Design review of a minibinder against a Sordariomycetes aminoglycoside phosphotransferase domain-containing protein

The target was an aminoglycoside phosphotransferase domain-containing protein from Sordariomycetes.

Target sequence, possibly a single domain of the protein: MEHPSRHMQMIKQDAEERQSRNPMVDRFRPSFTPADGDEIATLVTRRISYYYTTKVFVKRQPHTDELGLDCFGNPAVRPYIADRLRNEAAVLQFLAKHTTIPVPKFLDLWEENGLVHLKTALIENGVELRNVDESLLSTAIMSVTAQLESDILPQLRRLRRNFMGSPNPELPVIPPHRLWRPKEKRVWPSMTKDTDEYVLCHTDLDRQNILVDPNTFKIVSILDWETAGFFLQEWELPLWTINGPQEKYRMAKEAHRREIACFDVSDTTMLAGLRTLFEIPV

Starting minibinder, 68 residues: SLQEILDDLEAIRDSLELQVLDTGYVTDVSEFDPDMTDPNIPPEARELLRQIEITSYLMNQVEEEMAQ

Here is the predicted structure of the unmutated complex.
């Protein structure tokens, strides 16, 4: 019998802890086949829901009935939640075709009961960088930094386009989460330039999204490409190096000001450029 | 001016976001959207989250007016 890996044990424990704190009924469970293997863990949330089996990992869009309430008593609707899953699917396929970067293997993207689902092959091994033992964390971060800088980031930076947004041009631009505000209504136009100055960025390259071997710290996989796309290289913040949420917040706010400028809008009127763009005939 | 109001609201939201991070309840404000039905939110964090959502709503309204 196979022993569950540390990664799978931690996922199962986290799911059990979160469900015990805020139980939710799994009313919208997707269909699985025998080839998907046996269930390991399920995390039903008011956001994306997650299903882990011995062979696959599935992310599911929340149903309207699963949303919590905002402070006004209305459902807490998230913009682009379906398109972020579609974008992750596009990015994973693009990376598998053009790079050797260790990423989840894309298996399927489908709608079931009106909800978007993304399926990837299960990654059985590793530990999230944020969960590396505290006594080893500094060494792990140094190792991950070297691997990112010498191998992975150069591969991303060779992927150049003259436009902003997803590798799938049918998708809207989904900017990094730090550019969004909750209940965001702003539309982010695809910028096109004369030169191929945009590179593929993950945009959320943080410790929870970097899976490493717990003994060697070799990167096993980089996860969660849902807001990835072609952006300026400096939009790839070194989040995995930052030790606390306050410092990470300050870094994100400083970057936010510069990133908004890329849309040729004022820092103080994030949508000024959008007014101009909406007034231009299609 | 609407721009001065927007700047003031942004400063208020920045202060609130740092305060909610200090509670330890959230570690990443970028996906910051409270579920007001969650009974496990500590009272201090719940009030901060509520104020952040209201401030965000007001900022969105000001931006819509400026875009008119």

All structures described here were predicted by computer, and each outcome was calculated from the modelled interface rather than measured.

The first variant carried the binder edit Q3S, and its predicted affinity was about the same as that of the starting design. Position 3 lay near the beginning of helix 1, where neither glutamine nor serine kept up any contact with the target, so a shorter side chain presumably had little to lose. The starting design remained the baseline.

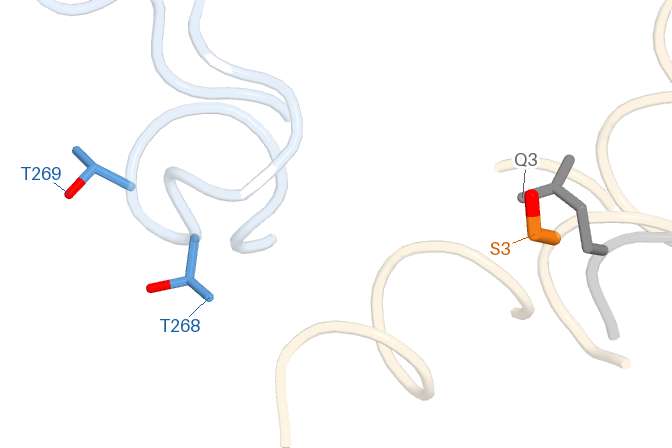
Q3S is shown with target T268 and T269, with the old side chain in gray, the new one in orange and target residues in blue. The close-ups each come from a single predicted structure, whose polar contacts are dashed; the description keeps to bonds found in a majority of the models.

R13M and E17L, both in helix 1, together left predicted affinity essentially unchanged. Binder R13 had rested against target R181, with its positive charge close to those of target R181 and K253, whereas methionine made no lasting contact. Leucine at 17 still lay against target Y249 but could not form the hydrogen bond that glutamate had made. Elsewhere, binder S56 gained a hydrogen bond to the backbone of target P182, and binder D33 lost its salt bridge to target R78. Relief of charge repulsion may have offset the lost polar contacts. Neither edit was kept.

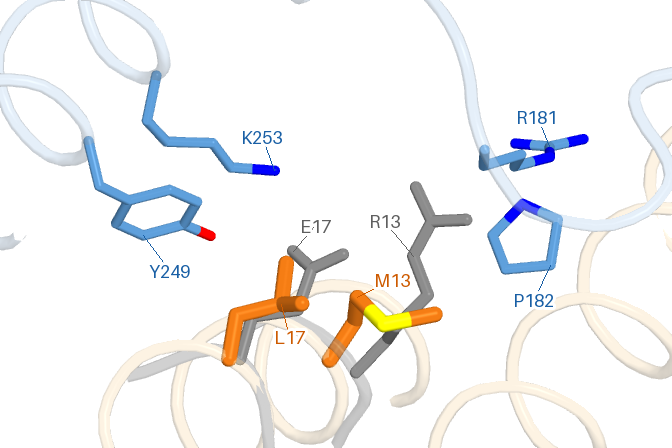
R13M and E17L are shown with target R181, P182, Y249 and K253.

Pairing L6M with E17Q also made no appreciable difference to predicted affinity. Position 6 in helix 1 had no stable target partner before or after. Glutamine at 17 preserved both the hydrogen bond and the packing with target Y249, suggesting that this contact did not need a negative charge. Binder N60 gained a hydrogen bond to the backbone of target P182, binder E63 formed a salt bridge with target R186, and binder R13 was no longer close to target K253. These favorable-looking changes brought no net gain, and the baseline stood.

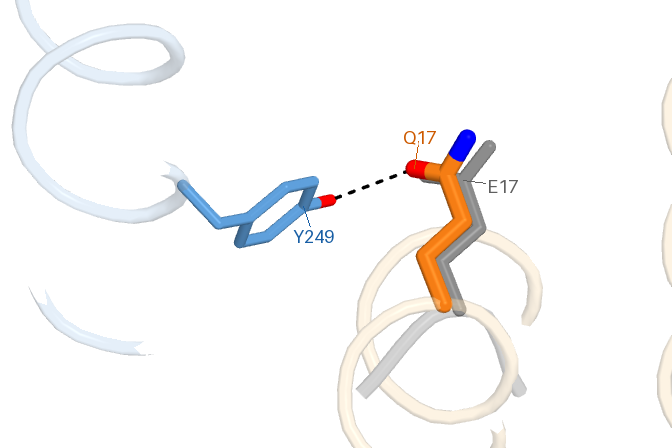
E17Q is shown with target Y249.

With R13K in helix 1 and R50K in helix 2, predicted affinity stayed level. Both edits retained a positive charge. Lysine at 13 only grazed target R181 and Y249, while lysine at 50 sat against target C71 as arginine had. Binder N60 again picked up a hydrogen bond to the backbone of target P182. Neither site appeared to depend on arginine in particular, and the edits were not carried forward.

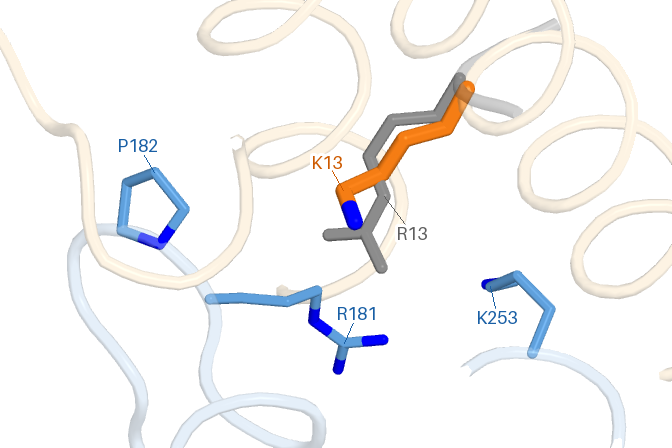
R13K is shown with target R181, P182 and K253.

A variant combining E17H and N40D roughly matched the baseline in predicted affinity. Histidine at 17 kept the packing and hydrogen bond with target Y249. Glutamate, leucine, glutamine and histidine had now all lain against that ring in comparable designs, which suggested a tolerant position. In the loop between the binder's helices, N40D exchanged a hydrogen bond to the backbone of target R21 for a salt bridge with its side chain, apparently an even trade. Both edits were set aside.

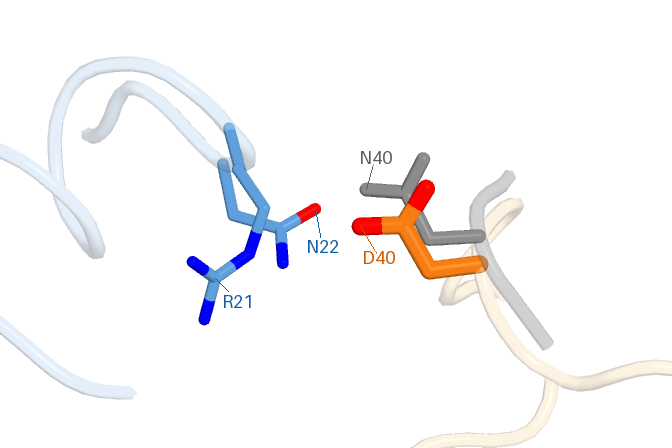
N40D is shown with target R21 and N22.

The single edit Y57E, in helix 2, gave higher predicted affinity. Tyrosine had lain against target F72. Glutamate maintained that contact and added a salt bridge with target K185, probably because its methylene groups could meet the aromatic ring while its carboxylate reached the lysine. The binder's loop also engaged target R47, through a backbone hydrogen bond from S30 and a salt bridge from D33, although binder D28 came near the like charge of target D206. The benefit belonged to this edit, but may have arisen partly through those indirect changes. Y57E entered the baseline.

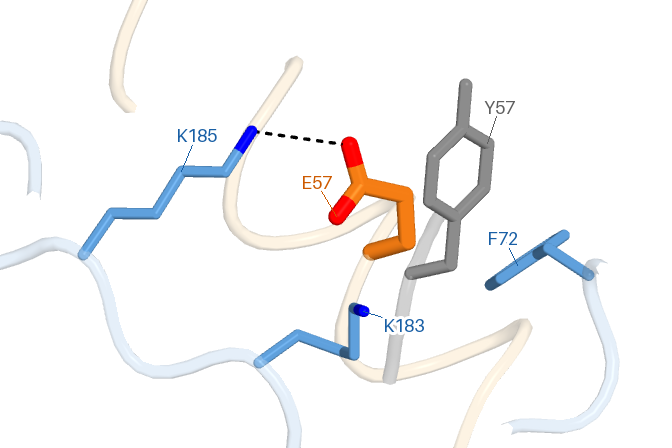
Y57E is shown with target F72, K183 and K185.

When L18Y and E57D were made together, predicted affinity was lower. Tyrosine at 18, in helix 1, contacted target Y249 as leucine had. Aspartate at 57 still touched target F72 but lost the salt bridge to target K185, plausibly because it was one methylene shorter. Binder S30 lost its hydrogen bond to target R47, and binder R13 and D33 came away from target R181 and P182, respectively. The missing salt bridge was a likely cause, though the two edits were not tested apart. The baseline kept L18 and E57.

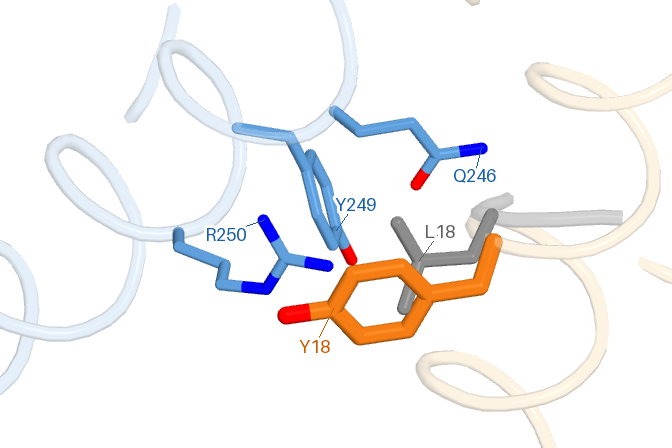
L18Y is shown with target Q246, Y249 and R250.

V29M, in the binder's loop, lowered predicted affinity. Both side chains rested against target Y249, but with methionine, binder S30 lost its backbone hydrogen bond to target R47 and binder D33 lost contact with target P182. Compact, branched valine may have held this stretch of loop in a better position than the longer, more flexible methionine could. Valine was retained.

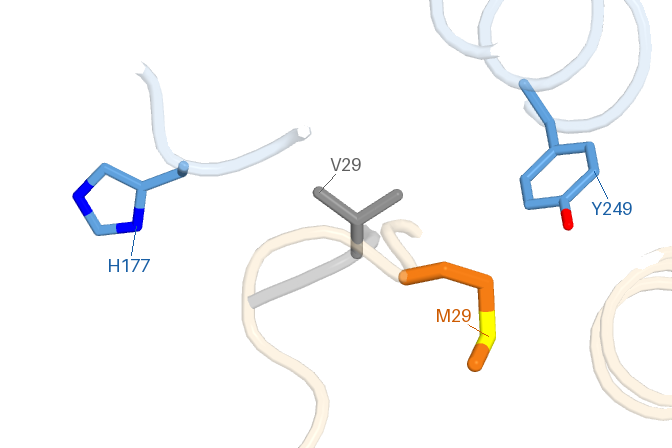
V29M is shown with target H177 and Y249.

The combination of E31F in the loop and E63Q in helix 2 had lower predicted affinity than the baseline. Binder E31 had only brushed target R47, and phenylalanine made fuller contact with both R47 and target H177. Neutral glutamine at 63 gave up the salt bridge to target R181 and lay against target L271 instead. Although binder E17 formed its own bridge to R181, binder S56 lost contact with that residue, and the links from binder E57 to target K185 and from binder S30 to target R47 disappeared. The added packing seemed insufficient to cover the polar losses, but neither edit could be blamed alone. Both were dropped.

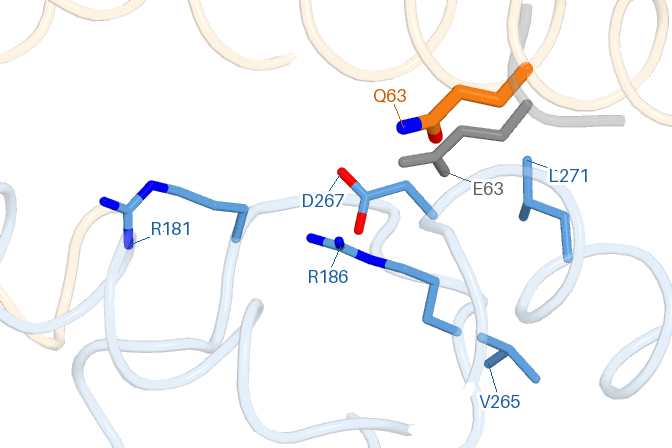
E63Q is shown with target R181, R186, V265, D267 and L271.

After the loop edit M36K, predicted affinity fell. Methionine had nestled against target D70 and C71 while its backbone formed a hydrogen bond with the backbone of target L69. Lysine sustained none of these contacts, despite the opposite charge available on D70. Binder S30, D33 and D35 also lost contacts with target R47, P182 and G68, respectively. A new salt bridge from binder E31 to target R47 and a hydrogen bond from binder T37 to target N22 did not compensate. The site probably favored a nonpolar side chain, since stripping water from a charged group is costly. M36 stayed in the baseline.

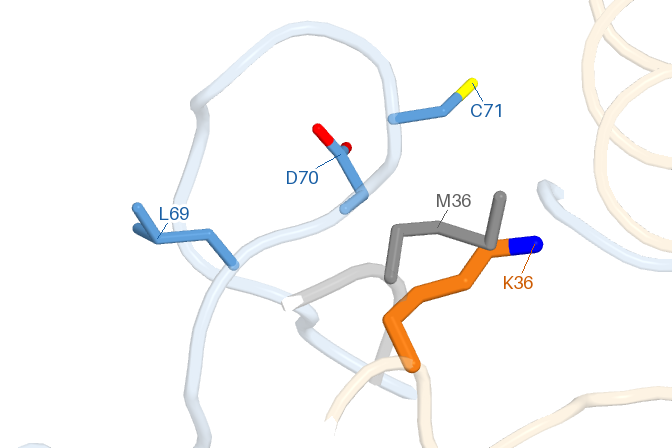
M36K is shown with target L69, D70 and C71.

D22I in helix 1 and T37S in the loop together raised predicted affinity. Isoleucine at 22 replaced a hydrogen bond to target Q246 with only a glancing contact, and serine at 37 lay against target L69 as threonine had. Binder D14 gained a backbone hydrogen bond to target Y249, while the hydrogen bonds from binder S30 to target R47 and from binder N40 to target R21 were lost. These contacts did not readily explain the improvement, and neither edit could be credited separately. Both joined Y57E in the baseline.

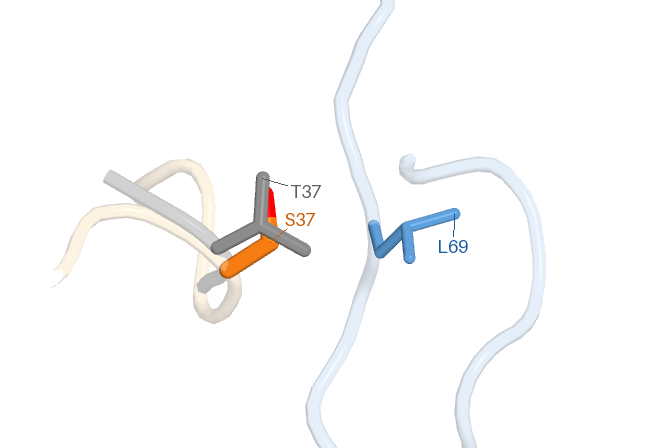
T37S is shown with target L69.

For E64M, near the end of helix 2, predicted affinity was lower. Glutamate had made only marginal contact with target K185 and R275, whereas methionine settled against the hydrophobic target residues L274 and F278. Binder I22 also made fuller contact with target Q246, and binder S30 recovered its hydrogen bond to target R47. The contacts therefore did not account for the decline, although removing a negative charge near basic residues may have mattered. The edit was discarded.

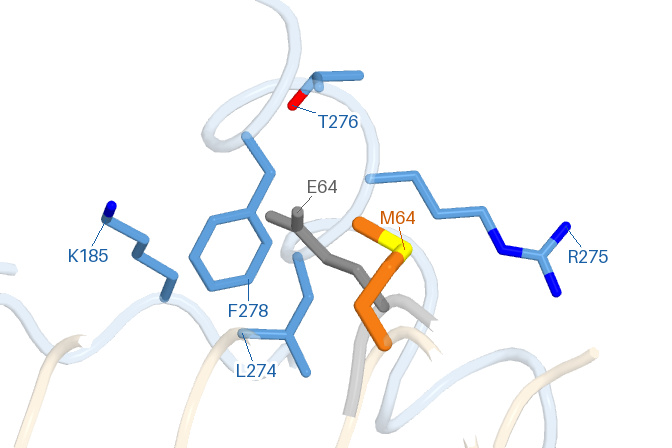
E64M is shown with target K185, L274, R275, T276 and F278.

N60Q, also in helix 2, produced far lower predicted affinity. Asparagine had formed hydrogen bonds to target R181 and the backbone of target K183 while resting against target K185. Glutamine kept only the K185 contact. Binder D35, S37 and I52 also lost their packing with target G68, L69 and P182, respectively, and a new salt bridge from binder E17 to target R181 did not rescue the variant. Because both side chains end in an amide, the likely problem was geometry: an extra methylene could have carried that group past its partners. N60 was retained.

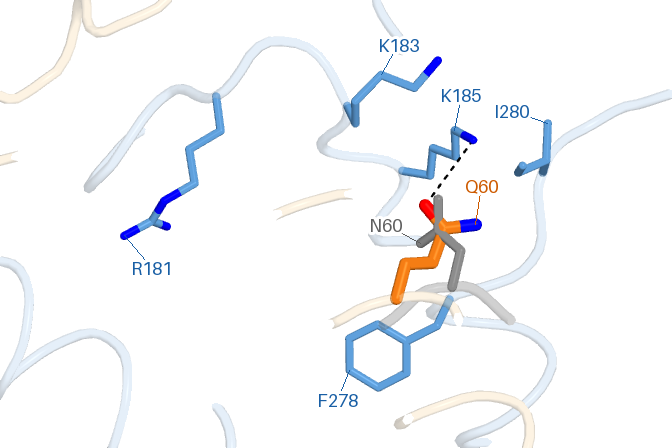
N60Q is shown with target R181, K183, K185, F278 and I280.

With M36F in the loop, predicted affinity was higher. Phenylalanine preserved the backbone hydrogen bond to target L69 and the packing against target D70 and C71. Elsewhere, binder E53 ceased to press against target D70, although their negative charges remained close. No new contact explained the gain. A broad, rigid ring may have filled the site better than methionine, an inference consistent with the poorer result for flexible, charged lysine. M36F was added to the baseline.

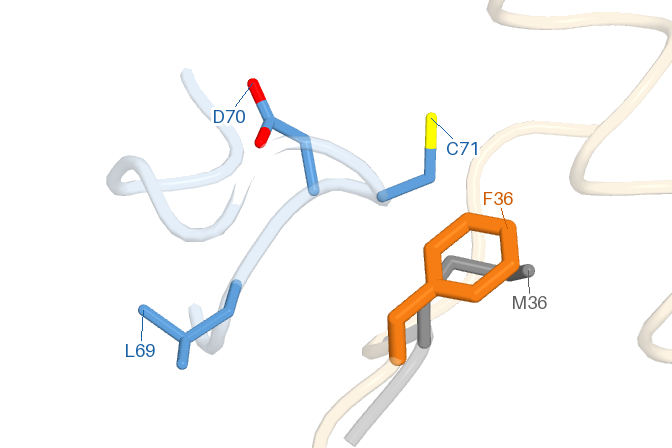
M36F is shown with target L69, D70 and C71.

L21F, in helix 1, left predicted affinity about where it was. In this baseline, leucine contacted target Y249. Phenylalanine reached target P245 as well, and the binder shifted on the target. Accommodating the larger ring may have cancelled the value of its added contact, and leucine was kept.

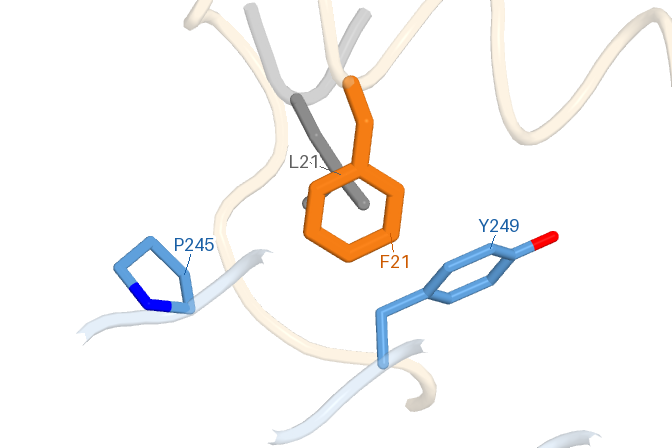
L21F is shown with target P245 and Y249.

The helix 2 edit M59G had no clear effect on predicted affinity. Methionine had no persistent target contact in this baseline, and glycine only skimmed target R181. Binder L21, E63 and M66 gained contacts with target Q246, R186 and L271, respectively. The methionine side chain thus appeared dispensable at the interface, though glycine generally makes a helix less stable. The edit was not adopted.

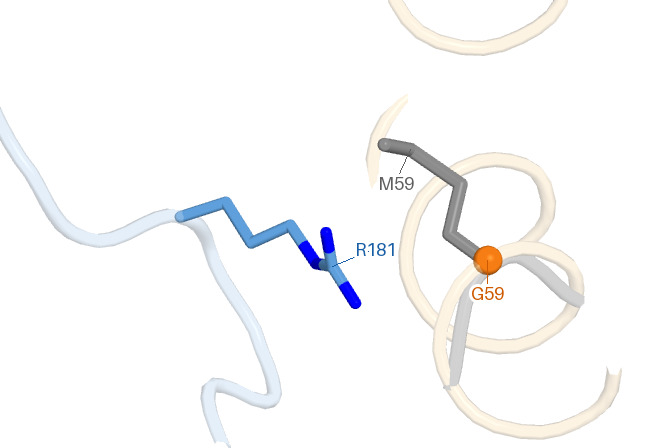
M59G is shown with target R181.

The best design overall carried D22I, M36F, T37S and Y57E. Its predicted affinity was far higher than that of the starting design, and its interface was modelled with confidence.

Final sequence: SLQEILDDLEAIRDSLELQVLITGYVTDVSEFDPDFSDPNIPPEARELLRQIEITSELMNQVEEEMAQ

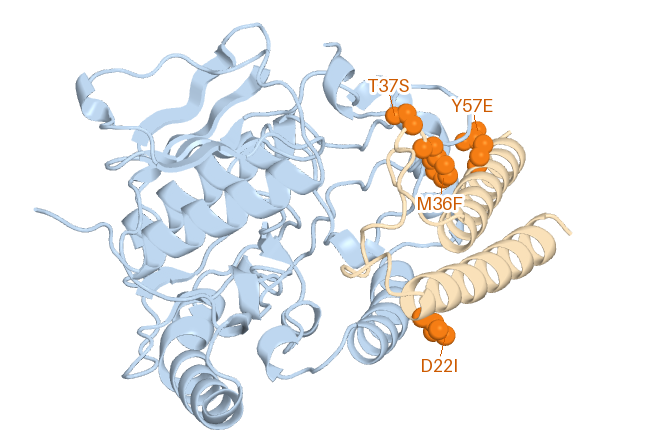
The final complex is shown with the target in pale blue, the binder in pale orange and the side chains that differ from the start as orange spheres.

Taken together, the predictions favored a binder whose helix 2 presented polar side chains of the right length to the target's basic R181 to R186 loop. Glutamate at binder position 57 spanned target F72 and K185, and asparagine at 60 met the backbone of target K183. Binder R50, I52, E53 and I54 supported this face through contacts with target C71, F72 and P182. In the binder's loop, the predictions favored a large nonpolar residue at 36, with phenylalanine the best of those tried against target L69 to C71, and compact valine at 29 beside target Y249. Binder D33, which was never edited, supplied a negative charge to target R47 and R78.

Helix 1 covered target Y249 with E17 and L21 and paired D14 with target K253, and it tolerated substitutions at binder positions 13, 17 and 21. Binder I22 and S37 were supported only as a pair. The predictions disfavored lengthening binder N60 to glutamine most of all, along with lysine at 36 and methionine at 29 or 64. Shortening E57 and neutralizing E63 were also suspect, though each came with another edit. Extra hydrophobic contact alone was not a reliable route to higher predicted affinity.